# Tuning an antibody against a Rieske iron-sulfur domain

The target is a Rieske (2Fe-2S) iron-sulfur domain protein from Haliscomenobacter. Its binding site consists mostly of loops, and the binder is an antibody Fv with heavy and light chains.

Target sequence: MRQRYYFSTLDEIVEGQFTIRELGNRSVGATLLHGKPIVVLNFCPHAGAPICSGKITPKQILEASHELTLDPEHPVLRCPWHGWEFSLENGRTVFESRLRLAYLEFEINESSIFVWV

Starting design: VH: QVQLQQSGPRLVRPSQTLSLTCAISGDSIGSKPSALSWIRQSPSRGLEWLGRTWVGGISSNDYAVSVKSRITVNPDTSRNQFTLQLNSVTPEDTALYYCARTVLIEDDGEKSEKYYWGQGTLVTVSS VL: QSALTQPASVSGSPGQSITISCTGTSSDDDFDYFVNWYQQHPDKAPKVLLYEDSKRPSGVSSRFSGSKSGNTASLTISGLQAEDQADYHCSSLVGGPYIVFGGGTKLTVL

Predicted complex (target, then binder):
Amino acid sequence: MRQRYYFSTLDEIVEGQFTIRELGNRSVGATLLHGKPIVVLNFCPHAGAPICSGKITPKQILEASHELTLDPEHPVLRCPWHGWEFSLENGRTVFESRLRLAYLEFEINESSIFVWV
Amino acid sequence: QVQLQQSGPRLVRPSQTLSLTCAISGDSIGSKPSALSWIRQSPSRGLEWLGRTWVGGISSNDYAVSVKSRITVNPDTSRNQFTLQLNSVTPEDTALYYCARTVLIEDDGEKSEKYYWGQGTLVTVSS
Amino acid sequence: QSALTQPASVSGSPGQSITISCTGTSSDDDFDYFVNWYQQHPDKAPKVLLYEDSKRPSGVSSRFSGSKSGNTASLTISGLQAEDQADYHCSSLVGGPYIVFGGGTKLTVL
């Protein structure tokens, strides 16, 4: 049965990095994606490394001119173990893979974030 | 040649804390990204993963749910070792305990893993 | 209860190929996590044969190969040799960050 845990206040969540908390038996991370909270398990599905300790970077796009550009609209999270990159929007890898980040249900009440684990 | 040498008591009384040490020779524990693990084996339950600590760039611990309330795995980079501490043991904790190290290796742009295991320490929990 | 099921034993003759299965617990979700394989001779620590379903660490013979389809991973040993007689285990991240081992398979070389 899932349980509801207090995570943090909303103003503790910063875009571009994860805030990490231990909720029950799970490590959980939260950040902002385009100003809106997202919450994931702190667990890389590749090998179980703490994914929320990884870097958030804009997706890189190779243009037809062979110039490399950055796409801040589609940030990725890079796993600190093998460097696999996952879209923050849907948790999928940037190449074809069955592996996905685990998003958690959450609610905001009076500027506090509560997470169902 | 990298080797993992285990040490610690072989007999522990119920309710006490089981403490084991795994010393690494031939490489520095924190020089490369590594996962440092404890696994145990018994006839009735086979191999059981207990937990691990991540070192060499990331710092985090993962523990099996069955022991999470009682276990701690600590790296000690200055002594080139890591430890298992399991509190409040019962006879069901009797097992052969292994330490293990997984090292991330990058060679010619390709990433791979190397694995090292200690020889095992048989720990009996009995009065 | 193990989340990974292996046959208790398999056997084969020298020169044959054998396959050992590792089946995850059935659920509505895909069994997508990578599987590792281990060889364990009597009175020895386990040795990693394969990781990420099919990758061999340095020093592991190409006679050991791995595959995964649906909810089942397979270890295949080709050109069976007497020294292959051992216990074989699988492991995976079934159900989250926790690592689970299968019950083990005893391989007998006849």
């Amino acid at each position: 049965m899932r349980q509801r845990y207090y995570f943090s206040t909303l103003d503790e969540i910063v875009e571009g990095q994860f805030t990490i908390r231990e909720l029950g038996n799970r490590s959980v991370g939260a950040t902002l994606l385009h100003g809106k909270p997202i919450v994931v398990l702190n667990f890389c599905p590749h090998a179980g490394a703490p994914i929320c300790s990884g870097k958030i970077t804009p997706k890189q796009i190779l243009e037809a001119s062979h110039e490399l550009t950055l796409d801040p609209e589609h940030p990725v999270l890079r796993c600190p173990w093998h460097g696999w990159e996952f879209s923050l929007e849907n948790g999928r890898t940037v190449f074809e893979s069955r592996l996905r980040l685990a998003y958690l249900e959450f609610e905001i009440n009076e500027s506090s974030i509560f997470v169902w684990v | 040649q990298v080797q993992l040498q285990q040490s610690g008591p072989r007999l522990v009384r119920p309710s006490q804390t089981l403490s084991l040490t795994c010393a690494i020779s031939g490489d520095s524990i924190g020089s490369k990204p590594s996962a440092l693990s404890w696994i145990r084996q018994s006839p009735s339950r086979g191999l059981e993963w207990l937990g691990r600590t991540w070192v060499g760039g990331i710092s985090s611990n993962d523990y099996a749910v069955s022991v999470k309330s009682r276990i701690t795995v600590n790296p000690d980079t200055s002594r080139n070792q890591f430890t298992l501490q399991l509190n409040s043991v019962t006879p069901e904790d009797t097992a052969l305990y292994y330490c293990a190290r997984t090292v991330l290796i990058e060679d010619d742009g390709e990433k791979s893993e190397k694995y090292y295991w200690g020889q095992g320490t048989l720990v009996t929990v009995s009065s | 209860q193990s989340a990974l099921t292996q046959p208790a034993s398999v056997s084969g003759s020298p020169g044959q190929s054998i396959t050992i299965s590792c089946t995850g617990t059935s659920s509505d979700d895909d069994f997508d996590y990578f599987v590792n394989w281990y060889q364990q001779h009597p009175d020895k620590a386990p040795k990693v044969l394969l990781y990420e379903d099919s990758k061999r660490p340095s020093g592991v013979s190409s006679r050991f190969s791995g595959s995964k389809s649906g909810n089942t991973a397979s270890l295949t040993i080709s050109g069976l040799q007497a020294e292959d007689q051992a216990d074989y285990h699988c492991s995976s991240l079934v159900g989250g960050p926790y690592i689970v081992f299968g019950g083990g398979t005893k391989l007998t070389v006849l």

The site centres on target F43 to P50 and P80 to H82, flanked by N25, R26 and R98. Numbering runs sequentially along each chain, without an antibody numbering scheme. All structures and binding effects here are computed, not measured, and may be mistaken.

## Light G96S

Does light G96S weaken binding?

Prediction: Yes, it does.

In CDR-L3, serine only grazes target R26 and F43, as glycine does, while light D32 stops packing against target R98. The loop may need glycine's backbone freedom. The starting sequence remains the working design, which changes only when a variant improves on it.

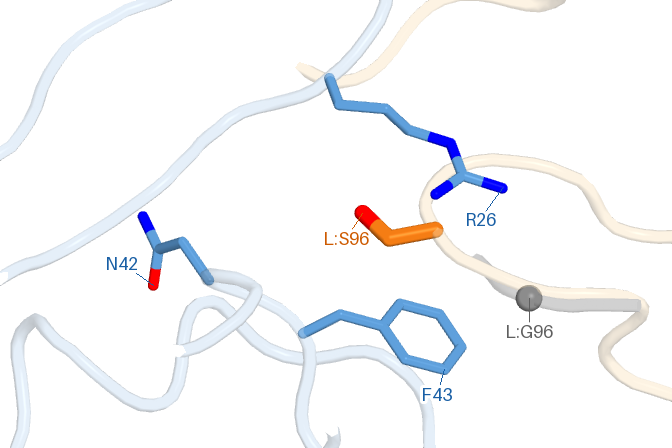
Light G96S near target R26, N42 and F43, with the old side chain gray, the new one orange and target residues blue. Each close-up shows one of several predicted models, with close polar atoms joined by dashes; some don't hold up in repeat predictions, and the text doesn't count them.

## Heavy L104F and E113Y

Heavy L104F with E113Y: gain, loss, or wash?

Prediction: Loss.

Both CDR-H3 positions keep touching target H82 but let go of W81. Tyrosine trades glutamate's hydrogen bonds to those residues for one to target H46, and heavy I58 loses its packing. Two added rings may fit poorly here.

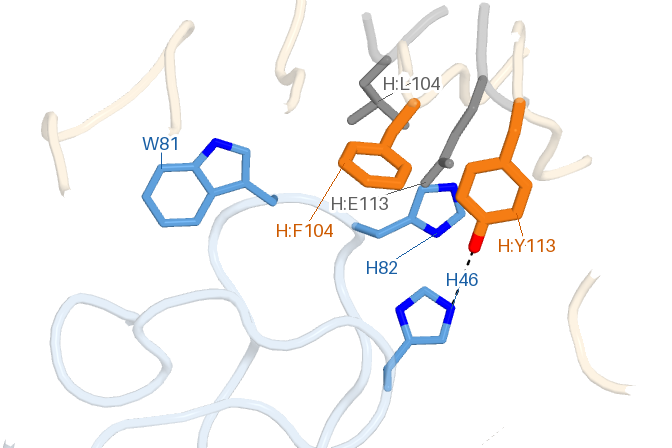
Heavy L104F and E113Y with target H46, W81 and H82.

## Light V94A

With light V94A, is binding tightened or loosened?

Prediction: Tightened, by the look of it.

Neither side chain contacts the target steadily, so the smaller one may help by letting CDR-L3 settle differently. Light L93 shifts from target F43 to P45 and light Y98 meets target R26, although heavy R52 loses a hydrogen bond. The replacement joins the working design.

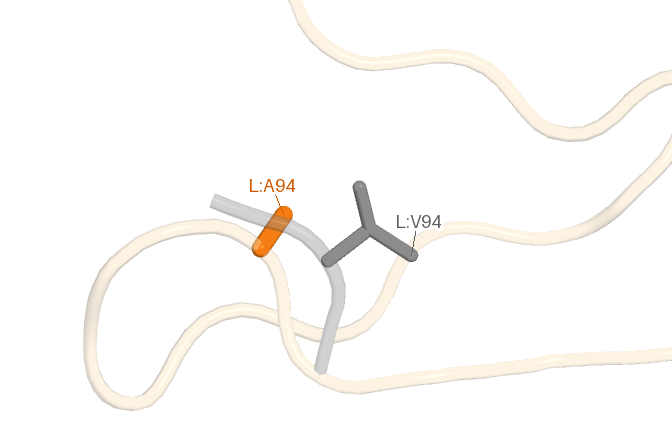
Light V94A, with no target residue near enough to draw.

## Heavy A35W and light P97Q

If the binder carried heavy A35W and light P97Q, would binding get stronger?

Prediction: No, it would weaken greatly.

The CDR-H1 alanine skims target W81, and the CDR-L3 proline rests on target F43. The variant cannot be placed reliably, so its contacts are unknown. Crowding by tryptophan and loss of proline's rigidity are both plausible causes.

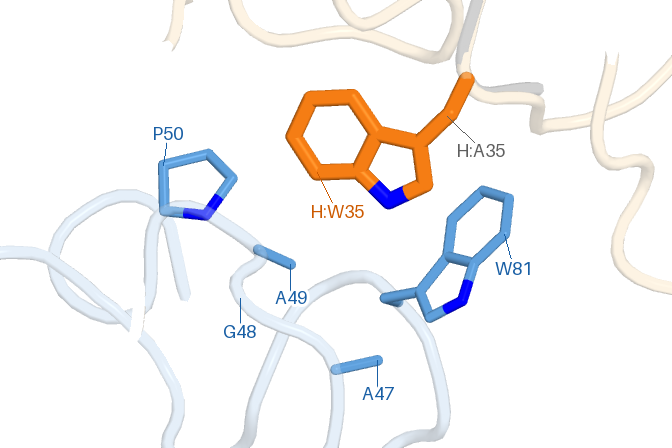
Heavy A35W laid onto the working design's pose, beside target A47 to P50 and W81.

## Heavy L104K and light G96R

Do heavy L104K and light G96R weaken binding?

Prediction: Yes, they do.

Lysine keeps leucine's packing on target W81 and H82, adding a hydrogen bond to the W81 backbone. Arginine reaches target L41 and F43, and its backbone bonds to R26. However, hydrogen bonds from heavy E113 to target H82 and light G95 to target R26 disappear, perhaps outweighing the additions.

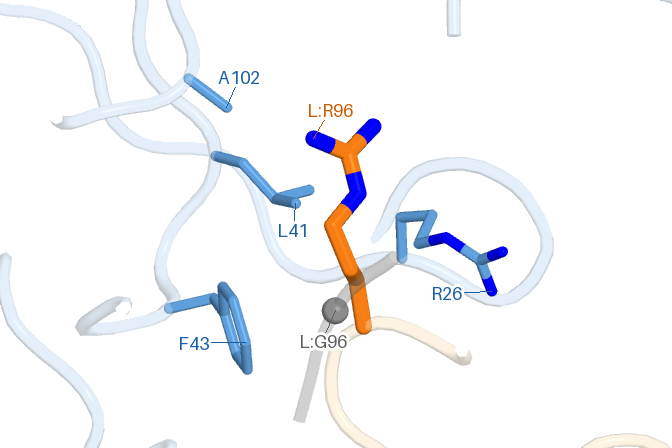
Light G96R with target R26, L41, F43 and A102.

## Heavy T102M

A quick check on heavy T102M: gain, loss, or wash?

Prediction: A large loss.

This CDR-H3 threonine brushes target W81, whereas methionine finds no lasting contact. Heavy P33 loses target W81, and heavy W54 loses target G48 and A49, suggesting that the longer side chain disturbs its neighbours.

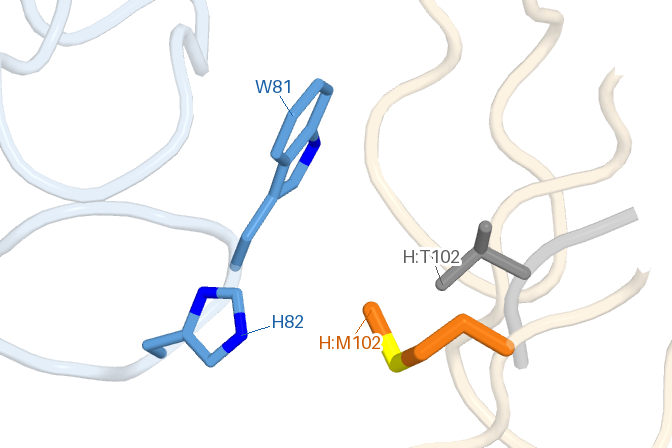
Heavy T102M near target W81 and H82.

## Heavy K111P and light L93Y

With heavy K111P and light L93Y, is binding tightened or loosened?

Prediction: Greatly loosened, it seems.

The CDR-H3 lysine hydrogen-bonds to the backbone of target H82, and the CDR-L3 leucine covers target P45, A47 and G48. No dependable arrangement emerges for the variant, so contacts cannot show which replacement matters more.

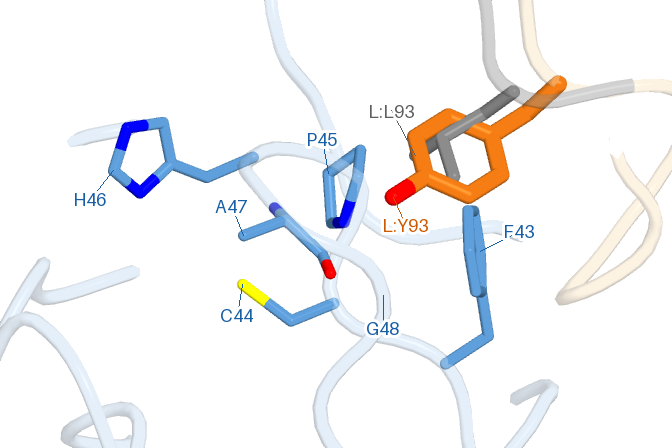
Light L93Y with target F43 to G48.

## Heavy E113V and light L93Y

Would heavy E113V with light L93Y make binding stronger?

Prediction: No, much weaker instead.

Valine cannot make glutamate's hydrogen bonds to target W81 and H82, and light D32 loses its salt bridge to target R98. Tyrosine trades target P45 for F43 and bonds to the A47 and G48 backbones. Losing the glutamate may be costly, though this pair does not isolate it.

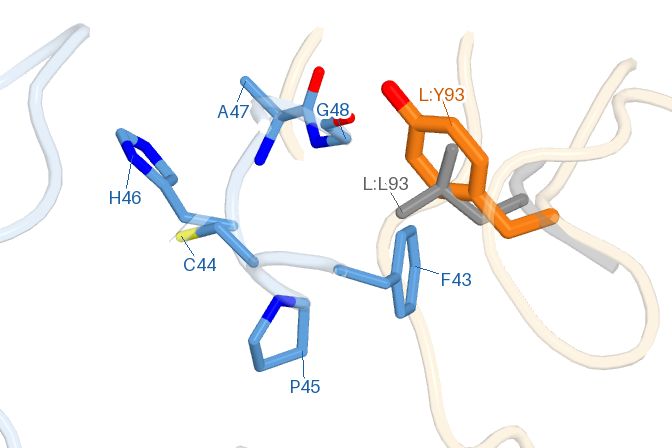
Light L93Y beside the target loop from F43 to G48.

## Heavy K111P and light Y33H

Do heavy K111P and light Y33H weaken binding?

Prediction: Yes, they do.

Proline removes a positive charge near target R78 but gives up lysine's hydrogen bond and packing at target H82. In CDR-L1, histidine keeps tyrosine's contacts with target F43 and P45 and bonds to the P45 backbone. The lost lysine contacts or a constrained CDR-H3 may outweigh that bond.

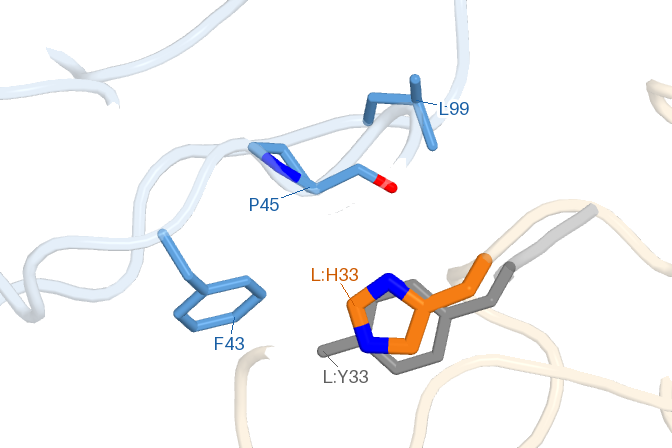
Light Y33H with target F43, P45 and L99.

## Light G96Y

Is light G96Y a gain, a loss, or a wash?

Prediction: A large loss.

Tyrosine lies against target R26, L41 and F43, far more contact than glycine offers, but light Y98 loses its hold on target N25 and R26. As with serine and arginine, a side chain here may disturb the loop's shape.

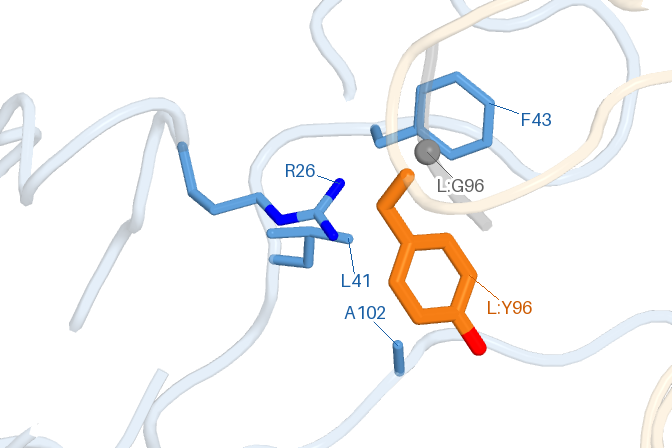
Light G96Y with target R26, L41, F43 and A102.

## Heavy S34Q and light D32E

Do heavy S34Q and light D32E tighten or loosen binding?

Prediction: They appear to tighten it.

In CDR-H1, glutamine only grazes target W81, like serine. In CDR-L1, glutamate gives up aspartate's salt bridge to target R98 and merely skims R98, L99 and R100. These contacts do not explain the improvement. Both replacements enter the working design.

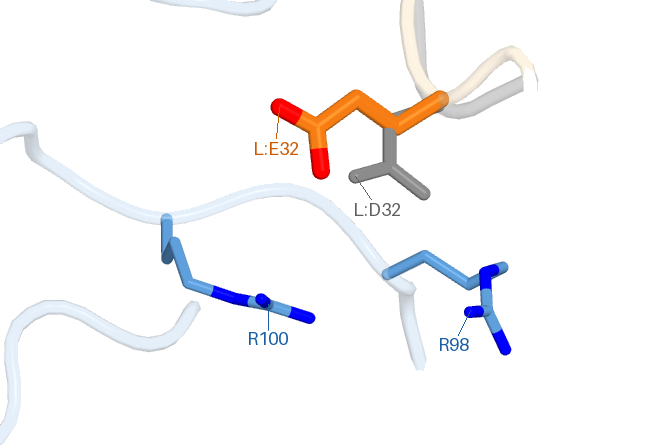
Light D32E near target R98 and R100.

## Heavy W54F and T102I

If the binder carried heavy W54F and T102I, would binding get stronger?

Prediction: No, it would stay about the same.

The smaller CDR-H2 ring keeps target A49, P50 and W81 but loses G48. Isoleucine and heavy A35 now press against target W81, while heavy P33 and E113 lose their contacts with it. These changes may cancel out, and the working design stays unchanged.

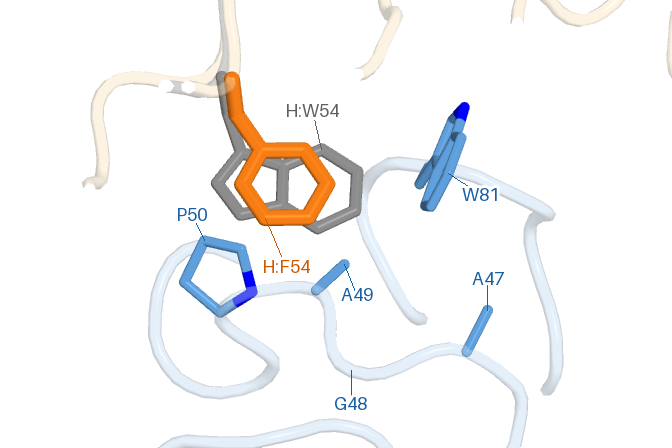
Heavy W54F with target A47 to P50 and W81.

## Light F34K and G96V

Do light F34K and G96V weaken binding?

Prediction: Yes, greatly.

The CDR-L1 phenylalanine sits against target H46, W84 and L99, and lysine retains only H46. A charge probably suits this largely hydrophobic patch poorly. Valine reaches target L41 and F43, but neighbouring light G95 and Y98 lose hydrogen bonds, so either replacement could contribute.

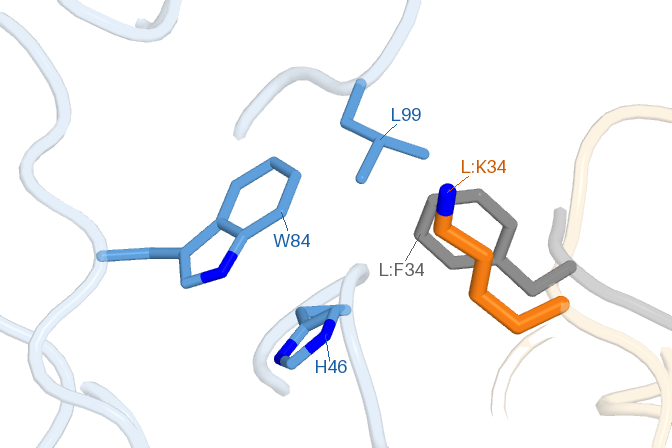
Light F34K with target H46, W84 and L99.

## Heavy R52N and light L93Y

Heavy R52N with light L93Y: gain, loss, or wash?

Prediction: Loss.

In CDR-H2, asparagine drops arginine's faint contact with target A47 and G48. Tyrosine again bonds to their backbones while leaving target P45. All three variants containing it fare worse, hinting that leucine fits better, although tyrosine is never tested alone.

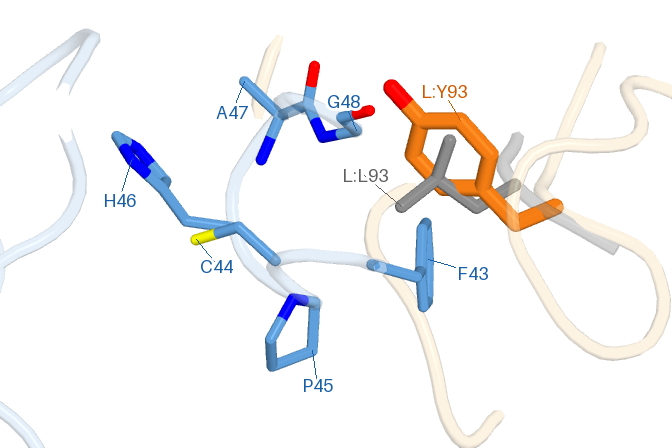
Light L93Y alongside target F43 to G48.

## Heavy P33V and Y115H

With heavy P33V and Y115H, is binding tightened or loosened?

Prediction: Tightened, by the look of it.

In CDR-H1, valine rests on target W81 as proline does. Heavy position 115, in CDR-H3, has no steady target contact either way. Target W81 gains packing from heavy T102 but loses its hydrogen bond to heavy E113. A snugger fit around that ring may help, though neither replacement can be credited alone. Both are kept.

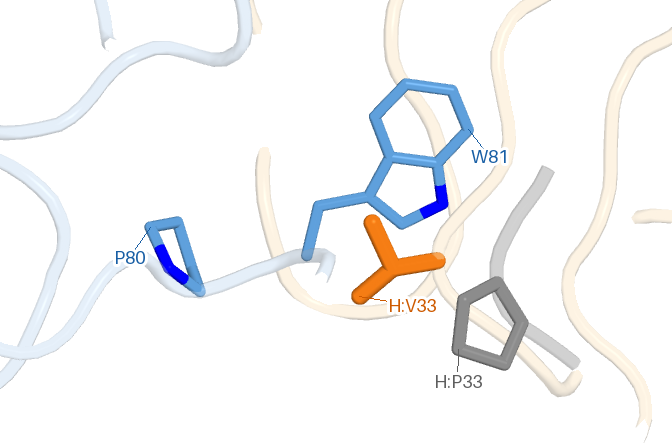
Heavy P33V with target P80 and W81.

## What this target wants from a binder

The best design combines light V94A and D32E with heavy P33V, S34Q and Y115H. It is predicted to bind far better than the start, with a confidently modelled interface.

Final design: VH: QVQLQQSGPRLVRPSQTLSLTCAISGDSIGSKVQALSWIRQSPSRGLEWLGRTWVGGISSNDYAVSVKSRITVNPDTSRNQFTLQLNSVTPEDTALYYCARTVLIEDDGEKSEKHYWGQGTLVTVSS VL: QSALTQPASVSGSPGQSITISCTGTSSDDDFEYFVNWYQQHPDKAPKVLLYEDSKRPSGVSSRFSGSKSGNTASLTISGLQAEDQADYHCSSLAGGPYIVFGGGTKLTVL

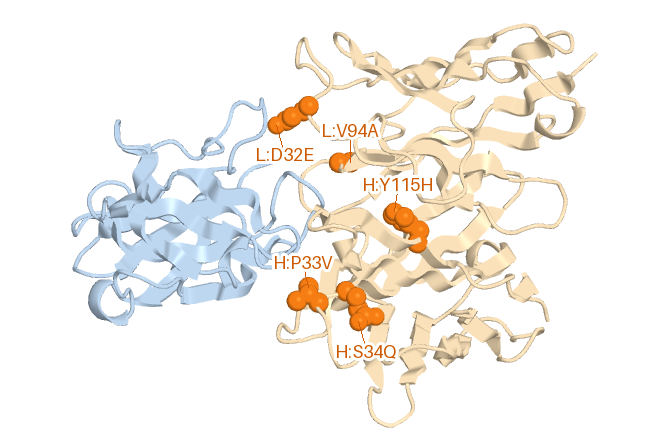
The final complex, with the target pale blue, the binder pale orange and side chains that differ from the start as orange spheres.

The predictions favor compact side chains at heavy 33 and 102, leucine at heavy 104 and an aromatic ring at heavy 54, all surrounding target W81. Nonpolar packing continues with heavy I58 on target P50, light Y33 and P97 on target F43, light L93 on target P45, A47 and G48, and light F34 on target H46, W84 and L99.

Acidic side chains supply polar anchors: heavy E113 and light E52 hydrogen-bond to target H82 and H46 respectively, and light D30 forms a salt bridge with target R98. Heavy K68 and light G95 and Y98 hold the edge at target N25 and R26.

The predictions also favor keeping CDR-L3 small, with alanine at light 94 and glycine at light 96. They argue against methionine at heavy 102 and, from paired replacements only, against tyrosine at light 93, lysine at light 34, proline at heavy 111 and removing heavy E113. Above all, they discourage adding contacts at the expense of those that neighbouring residues already make.